Q: The target is a bacterial TrfB transcriptional repressor protein domain-containing protein: MTEKQFEALAKLIRLRGGVSQEAARLVLVEGRQQVEVAAVLNTTPQAVANVIRRCKTAIELAKTVSDEPDER

The starting antibody Fv, numbered sequentially along each chain, is: VH: QVQLQQSGPGLVKPSQTLSLTCGISGDSVSSGVDLWNWLRQSPSRGLEWLGRTYYLGTWLNDYAVSMKSRITINPDTSRNQFSLQLNSVTPEDTAVYYCARVPPVTDTGAGGGMGVWGRGTLVTVSS VL: QSVLTQPPSASGTPGQRVTISCSGSSSDFDDANINWYQQVPGKPPKLLIYYNDERPSGVSDRFSGSKSGTSASLAISGLQSEDEADYYCEAIEARRRVGVFGGGTKLTVL

Predicted structure:
Amino acid sequence: MTEKQFEALAKLIRLRGGVSQEAARLVLVEGRQQVEVAAVLNTTPQAVANVIRRCKTAIELAKTVSDEPDER
Amino acid sequence: QVQLQQSGPGLVKPSQTLSLTCGISGDSVSSGVDLWNWLRQSPSRGLEWLGRTYYLGTWLNDYAVSMKSRITINPDTSRNQFSLQLNSVTPEDTAVYYCARVPPVTDTGAGGGMGVWGRGTLVTVSS
Amino acid sequence: QSVLTQPPSASGTPGQRVTISCSGSSSDFDDANINWYQQVPGKPPKLLIYYNDERPSGVSDRFSGSKSGTSASLAISGLQSEDEADYYCEAIEARRRVGVFGGGTKLTVL
Repeated sequence: MTEKQFEALAKLIRLRGGVSQEAARLVLVEGRQQVEVAAVLNTTPQAVANVIRRCKTAIELAKTVSDEPDER
Repeated sequence: QVQLQQSGPGLVKPSQTLSLTCGISGDSVSSGVDLWNWLRQSPSRGLEWLGRTYYLGTWLNDYAVSMKSRITINPDTSRNQFSLQLNSVTPEDTAVYYCARVPPVTDTGAGGGMGVWGRGTLVTVSS
Repeated sequence: QSVLTQPPSASGTPGQRVTISCSGSSSDFDDANINWYQQVPGKPPKLLIYYNDERPSGVSDRFSGSKSGTSASLAISGLQSEDEADYYCEAIEARRRVGVFGGGTKLTVL
């Protein structure tokens, strides 16, 4: 995803900066591996996986809000 | 057990390049997601993080913002070591320099902290 | 640049509980993990606490850590004369991916 898309996503789910937001950006924008991101930000692979799951869930919900029912 | 052994000259003249080496035993410099750090300590600035190198399919670096224009940290896989070069030194660069290892995040013994340190090298920058 | 602030000194008597604070200057530290190091004069720092409150193998359970928001605390229970040392907090500033150390706290055991 682009930096602009990520900035919108971060506002939508209220990522407040810090480790969670940078972890999500490194994974979703820069395509880095979650284990690398955990190491360089001094956090756990679980914490990185959790914020990525939050991001992906929000993306799916936003698509549902934008789309009409019965799409395949 | 991982051990770190520092070497390098203790006296450097102003405007020259400070060069230090940290040898690694008990692990490979290119193994896992180990973070290989350089730090320094002086009475006036306390403990100061300088930068790190690590291997993830390619070698990557992060440097302290204040050092970015002068610092280089390089791995040497053939000698199983990593080095610090700090260009254009002044007397304000006088400090005890440390290398330190952050183990992989899958290691439950130290997490993301610097669990292994070198003994330190006093580097004096003076005419 | 973001800063971690510690009191320059702390003191206690043997058997007491003492705490050392570490305050981040930026909301970027709100979800950062704090590491704590002990440094005895003439030796390199030693990792004491990681991930805010975890102890490496070999570190006494008299040492404990906590964090709330941008503020962290190291607690030492049952204070002993060998606890007299300098104590540093450390975190990663996420946006720049750089390490930041507090200024250190000199603990005196009276």

A: Every structure and outcome here is a computed prediction, not a laboratory measurement.

Q: Should I expect heavy Val33Leu, heavy Leu35Ile and light Gly99Leu to boost binding?

A: Yes, a boost is predicted, and this becomes the running best. In CDR-H1, heavy Val33 only grazes the target's helical Glu36 and Ala39, whereas the longer leucine rests against Val35 and Glu36 on that helix. Heavy Ile35 keeps its predecessor's contact with target Ala39 but gives up Val40. Light residue 99 has no steady contact in either form. Better reach onto the helix may explain the gain, though the trial isolates no single change.

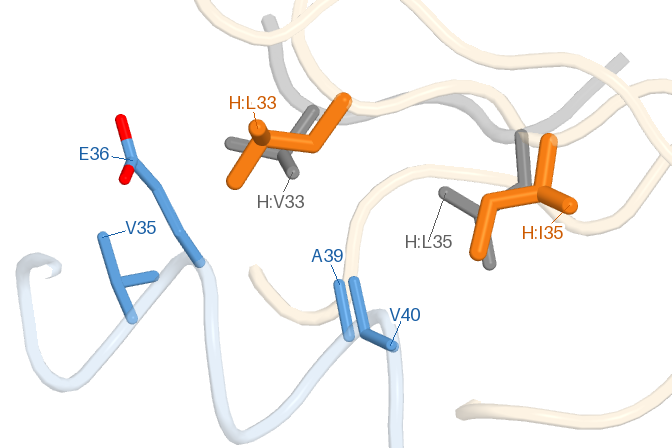
Heavy Val33Leu and Leu35Ile beside target Val35, Glu36, Ala39 and Val40, with old side chains gray, new ones orange and target residues blue. The close-ups each come from a single predicted structure, whose polar contacts are dashed; the text goes by what most predictions agree on, which may be fewer bonds.

Q: Rate heavy Leu33Gly, heavy Gly112Ile and light Ala94Asp together: helps, hurts, or neutral?

A: Hurts badly in the prediction, with no reliable binding pose. Glycine removes the side chain lying against target Val35 and Glu36, and isoleucine adds bulk near target Asn42. Light Ala94 sits against target Gly18, Val19 and Glu22, where an aspartate could be repelled by the glutamate. Any of these might contribute.

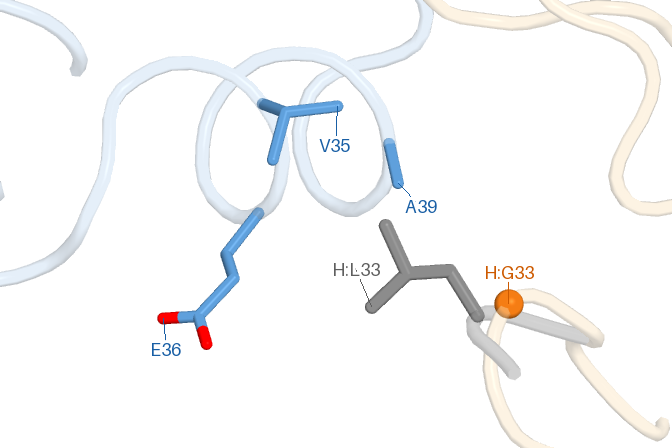
Heavy Leu33Gly, overlaid on the earlier pose, with target Val35, Glu36 and Ala39.

Q: Characterise the effect of heavy Tyr54His on binding.

A: Neutral: predicted binding is about the same, so tyrosine stays. This CDR-H2 position exchanges packing against target Val40 for a hydrogen bond to target Glu36. The polar contact plausibly makes up for the lost nonpolar one.

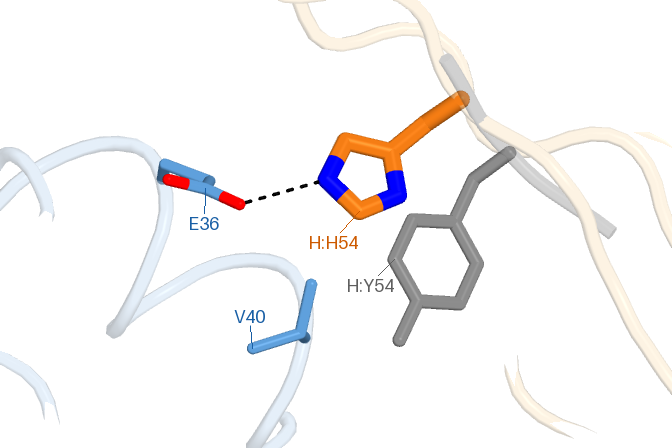
Heavy Tyr54His with target Glu36 and Val40.

Q: Should I expect a boost from heavy Gly32Ser, Leu33Val and Ile35Leu?

A: No, expect a steep decline. Heavy Val33 meets target Ala39 instead of Val35 and Glu36, and heavy Leu35 only skims that alanine. Heavy residue 32 has no steady contact before or after. This suggests that heavy Leu33 and Ile35 fit the helix better, although an indirect effect of the serine remains possible.

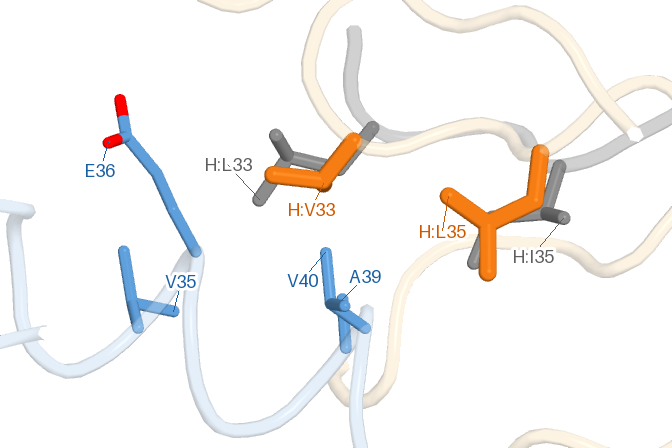
Heavy Leu33Val and Ile35Leu with target Val35, Glu36, Ala39 and Val40.

Q: Do heavy Leu56Lys and light Arg97Thr help, hurt, or make no difference?

A: They are predicted to hurt greatly, and no dependable pose emerges. Heavy Leu56 lies against target Glu36, while light Arg97 forms a salt bridge with target Glu22 and touches Leu26 and Val40. Threonine lacks that charge and reach, and lysine adds charge at a previously nonpolar position. Their effects cannot be separated.

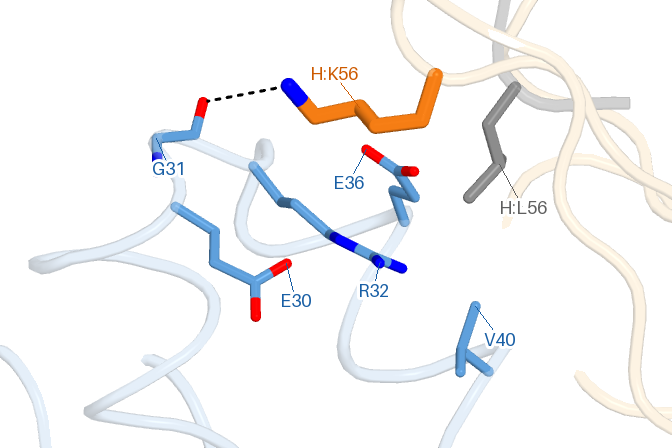
Heavy Leu56Lys with target Arg32, Glu36 and Val40.

Q: How would you characterise light Ala32Leu?

A: Strongly unfavourable: modelled binding suffers. Both side chains only brush target Val19, so the direct contact explains little. Nearby, light Asp31 loses its packing against target Val19, and light Ala94 loses target Gly18, although light Asn33 gains a hydrogen bond to target Thr43. The extra bulk may unsettle the neighbouring loops.

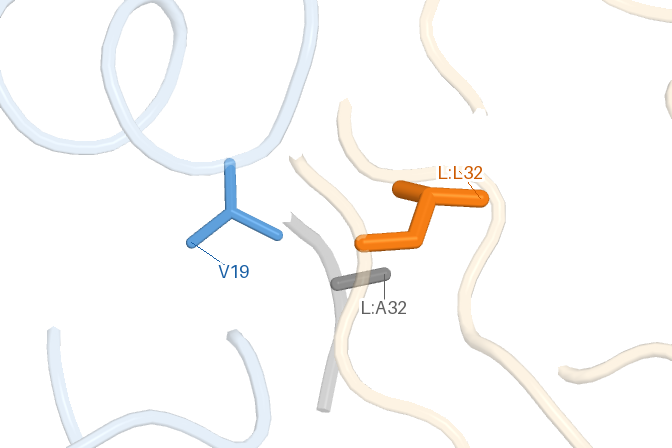
Light Ala32Leu with target Val19.

Q: Are light Asp28Leu, Asn33Lys and Arg97Asn likely to boost binding?

A: No, expect a large decline, with no trustworthy pose. In the running best, light Asp28 touches target Gly18, light Asn33 hydrogen-bonds to the backbone of target Asn42, and light Arg97 pairs with target Glu22. Lysine may be too long to preserve the backbone bond, and asparagine cannot form a salt bridge, but the cause is unresolved.

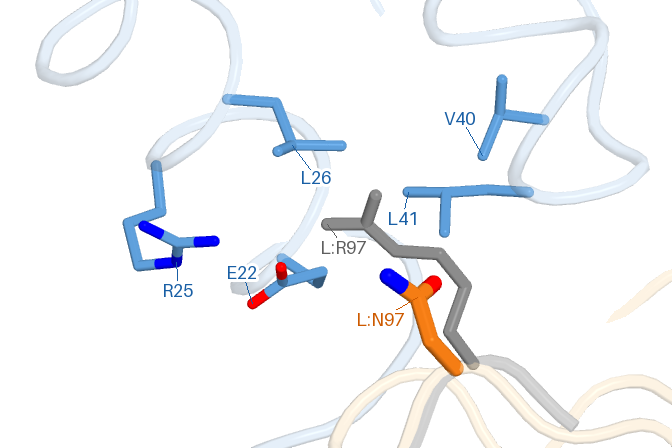
Light Arg97Asn with target Glu22, Arg25, Leu26, Val40 and Leu41.

Q: Rate heavy Leu33Val, heavy Ile35Ala and light Asp31Gly.

A: They hurt predicted binding severely and leave the pose uncertain. Both heavy changes shorten side chains facing the target helix. Light Asp31 hydrogen-bonds to the backbone of target Val19 and Ser20, and to that serine's side chain. Glycine has no carboxylate to offer, so both chains probably lose some grip.

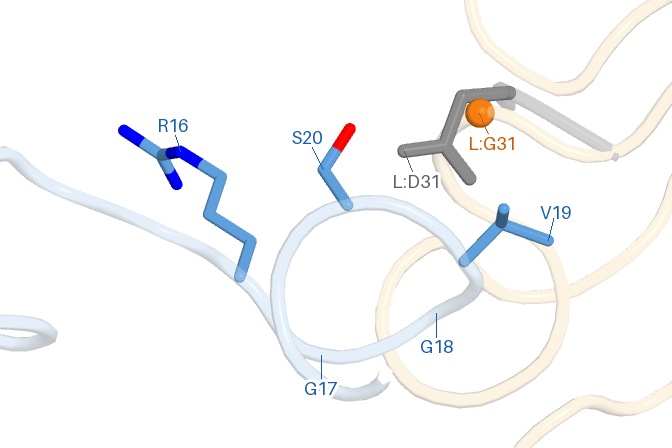
Light Asp31Gly with target Arg16 through Ser20.

Q: Characterise the effect of heavy Arg52Asn.

A: Very unfavourable: computed binding suffers, and the antibody cannot be placed with confidence. Heavy Arg52, in CDR-H2, lies against target Val40 and hydrogen-bonds to its backbone. Asparagine can also donate hydrogen bonds, but is probably too short to do both jobs. As the only change, it points directly to this arginine's importance.

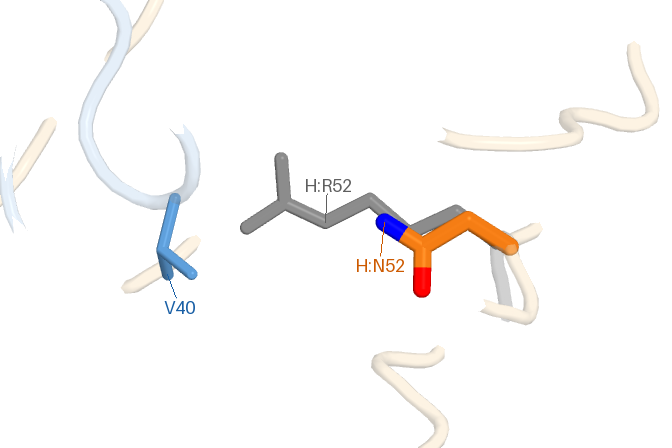
Heavy Arg52Asn, overlaid on the earlier pose, with target Val40.

Q: Should I expect heavy Leu33His and light Ile92Met to strengthen binding?

A: No, expect a sharp drop and no reliable pose. Heavy Leu33 covers target Val35 and Glu36, and light Ile92, in CDR-L3, meets target Leu41. Histidine is more polar and methionine more flexible, so either might fit less well than the branched hydrocarbon it replaces.

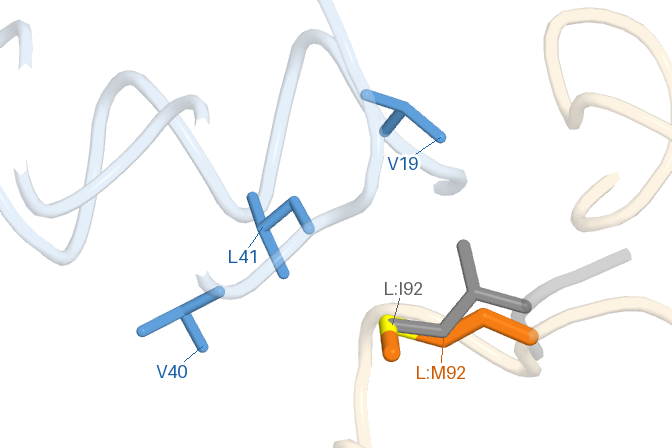
Light Ile92Met with target Val19, Val40 and Leu41.

Q: Heavy Leu60Phe with light Asp28Phe and Asn33Asp: helps, hurts, or neutral?

A: Hurts a great deal, by prediction, and no clear pose results. The rings add bulk where heavy Leu60 grazes target Arg32 and light Asp28 meets target Gly18. Light Asn33 bonds to the backbone of target Asn42; if its amide is the donor, aspartate cannot substitute. The trial does not distinguish these possibilities.

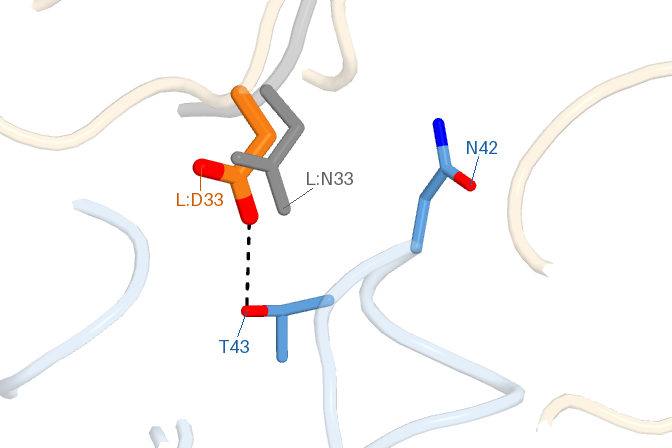
Light Asn33Asp with target Asn42 and Thr43.

Q: Characterise light Ser27Tyr together with light Ala94Ile.

A: Unfavourable: predicted binding suffers. Light residue 27 has no lasting contact either way, and light Ile94 touches target Gly18, Val19 and Glu22 just as alanine does. Among other shifts, light Asp31 replaces light Asp28 against target Gly18, and light Arg97 approaches the similarly charged target Arg32. Repulsion may contribute, but the contacts give no clear explanation.

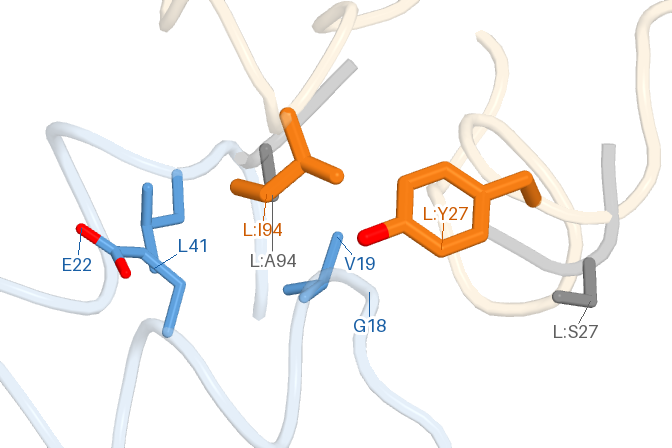
Light Ala94Ile and Ser27Tyr with target Gly18, Val19, Glu22 and Leu41.

Q: Should I expect a boost from heavy Val105Ile and light Asp31Trp?

A: No, expect a large decline. In CDR-H3, heavy Ile105 keeps the contact with target Pro45 and shifts from Ala39 to Ala38. Light Trp31 leans on target Arg16, giving up the aspartate's hydrogen bonds to target Val19 and Ser20. That loss seems the likelier cause, since a big ring is a poor stand-in for a carboxylate, but neither change is tested alone.

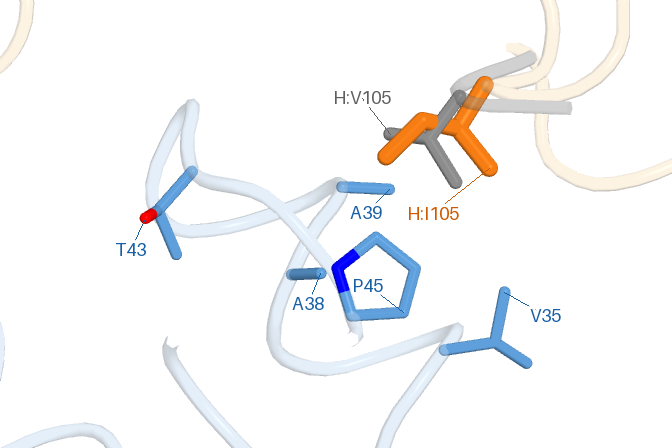
Heavy Val105Ile with target Ala38, Ala39 and Pro45.

Q: Rate light Tyr51Leu: helps, hurts, or neutral?

A: Helps, according to the prediction, and it joins the running best. The CDR-L2 tyrosine lies along target Asn42, Thr43 and Thr44 and hydrogen-bonds to the Thr43 backbone. Leucine retains only the Thr44 contact. Elsewhere, heavy Leu33 gains target Ala39, while heavy Val105 loses target Pro45. The local contacts do not explain the gain; perhaps the smaller side chain lets the antibody settle more comfortably.

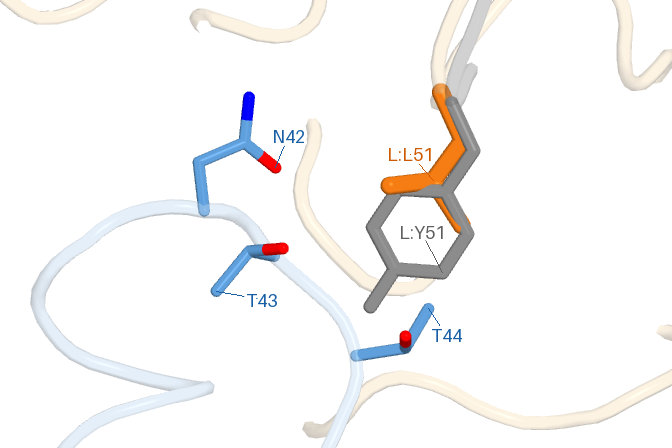
Light Tyr51Leu with target Asn42, Thr43 and Thr44.

Q: Characterise heavy Tyr54Pro with light Asp30Asn and Arg97Gly.

A: Highly unfavourable for modelled binding. Heavy Pro54 loses target Val40, and light Gly97 loses the salt bridge to target Glu22 along with the packing against Leu26 and Val40. Light residue 30 trades a salt bridge with target Arg16 for hydrogen bonds to the backbone of Arg16 and Val19. Heavy Leu33 also loses its hold on the target helix, suggesting that the disruption spreads beyond the changed positions.

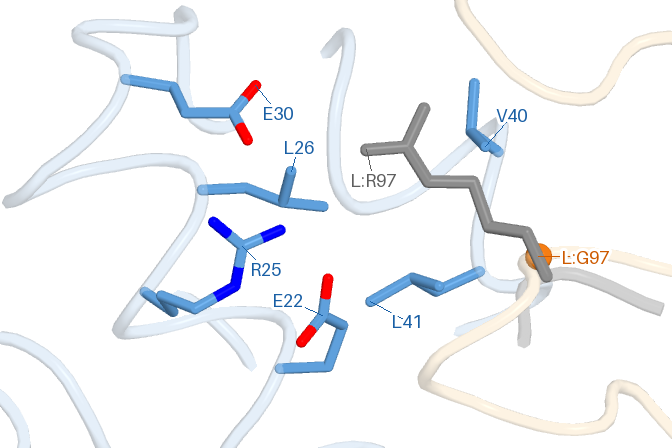
Light Arg97Gly with target Glu22, Arg25, Leu26 and Val40.

Q: Would heavy Tyr54Glu, light Asp31Phe and light Ala94Val boost binding?

A: No, expect a major decline, without a convincing pose. Glutamate replaces the ring against target Val40 with a negative charge near target Glu36. Phenylalanine cannot reproduce the aspartate's hydrogen bonds to target Val19 and Ser20, and valine adds bulk beside target Gly18. Each is a plausible cost.

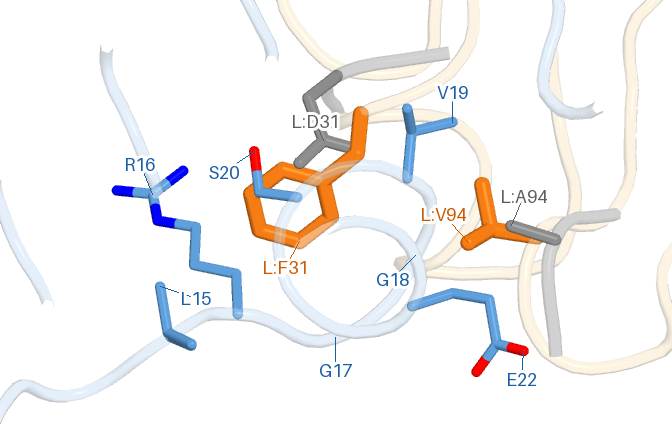
Light Asp31Phe and Ala94Val, overlaid on the earlier pose, with target Leu15 through Ser20 and Glu22.

Q: How do you rate heavy Leu56Trp with light Phe29Asp?

A: The pair helps predicted binding, and both changes enter the running best. Heavy Leu56 touches only target Glu36, whereas tryptophan spreads across target Leu26, Arg32, Glu36, Val37 and Val40, and its backbone hydrogen-bonds to Arg32. Light residue 29 goes from no steady contact to skimming target Gly18, while light Asp28 gains a backbone-to-backbone hydrogen bond with that glycine.

Light Arg97 loses its salt bridge to target Glu22, but also leaves the like-charged target Arg25 and meets Leu41. The broad ring covering a largely nonpolar patch is an appealing explanation, though the light change may share the credit.

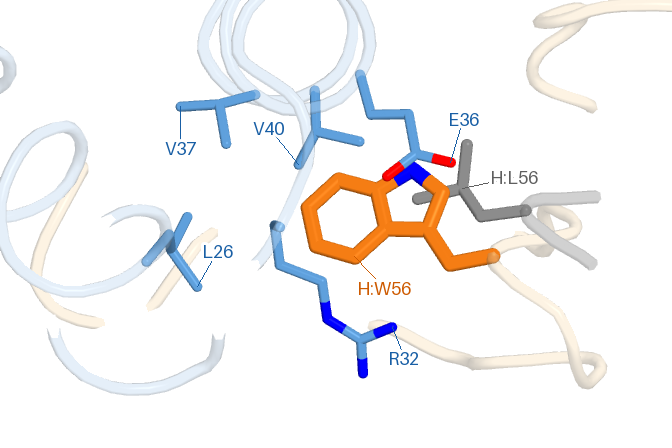
Heavy Leu56Trp with target Leu26, Arg32, Glu36, Val37 and Val40.

Q: Characterise heavy Leu33Val, heavy Trp56Leu and light Asp29Phe.

A: Unfavourable: binding is predicted to suffer. Heavy residue 56 shrinks back to touching target Glu36 alone, and heavy Val33 meets target Ala39 in place of Val35 and Glu36. Heavy Ile35 loses target Ala39 and Val40. Light Phe29 makes no steady contact, and light Asp28 loses its bond to target Gly18. This fits a preference for broad coverage of the helix, without isolating any one change.

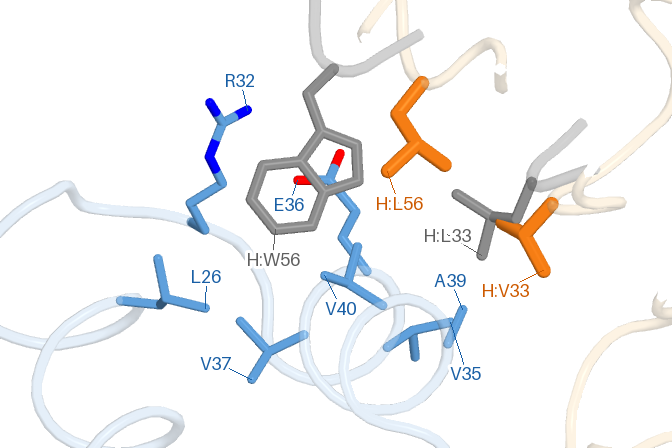
Heavy Trp56Leu and Leu33Val with target Leu26, Arg32, Val35, Glu36, Val37, Ala39 and Val40.

Q: Which design is best overall?

A: The one carrying heavy Val33Leu, Leu35Ile and Leu56Trp with light Phe29Asp, Tyr51Leu and Gly99Leu. It is predicted to bind far better than the start, with a confidently modelled interface: VH: QVQLQQSGPGLVKPSQTLSLTCGISGDSVSSGLDIWNWLRQSPSRGLEWLGRTYYWGTWLNDYAVSMKSRITINPDTSRNQFSLQLNSVTPEDTAVYYCARVPPVTDTGAGGGMGVWGRGTLVTVSS VL: QSVLTQPPSASGTPGQRVTISCSGSSSDDDDANINWYQQVPGKPPKLLIYLNDERPSGVSDRFSGSKSGTSASLAISGLQSEDEADYYCEAIEARRRVLVFGGGTKLTVL

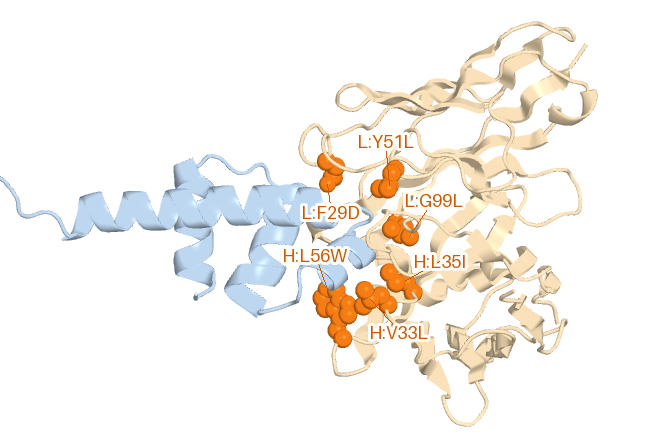
The final complex, with the target pale blue, the binder pale orange and side chains that differ from the start as orange spheres.

Q: What does this target want from a binder?

A: The predictions favour broad nonpolar coverage of the target helix from Val35 to Val40, supplied by heavy Leu33, Ile35, Trp56 and Val105. Heavy Arg52 adds a long hydrogen-bond donor for the target Val40 backbone, and heavy position 54 accepts tyrosine or histidine.

Around target Arg16 to Ser20, they favour short acidic side chains: light Asp30 for a salt bridge and light Asp31 for hydrogen bonds, with small alanines at light 32 and 94. Along target Leu41 to Thr44, they favour nonpolar light Ile92, the amide of light Asn33, and leucine over tyrosine at light 51.

They argue most directly against asparagine at heavy 52 and leucine at light 32. Shrinking heavy Leu33, enlarging light Ala94, or replacing light Asp31, Asn33 or Arg97 also looks best avoided, although that evidence comes only from combined changes.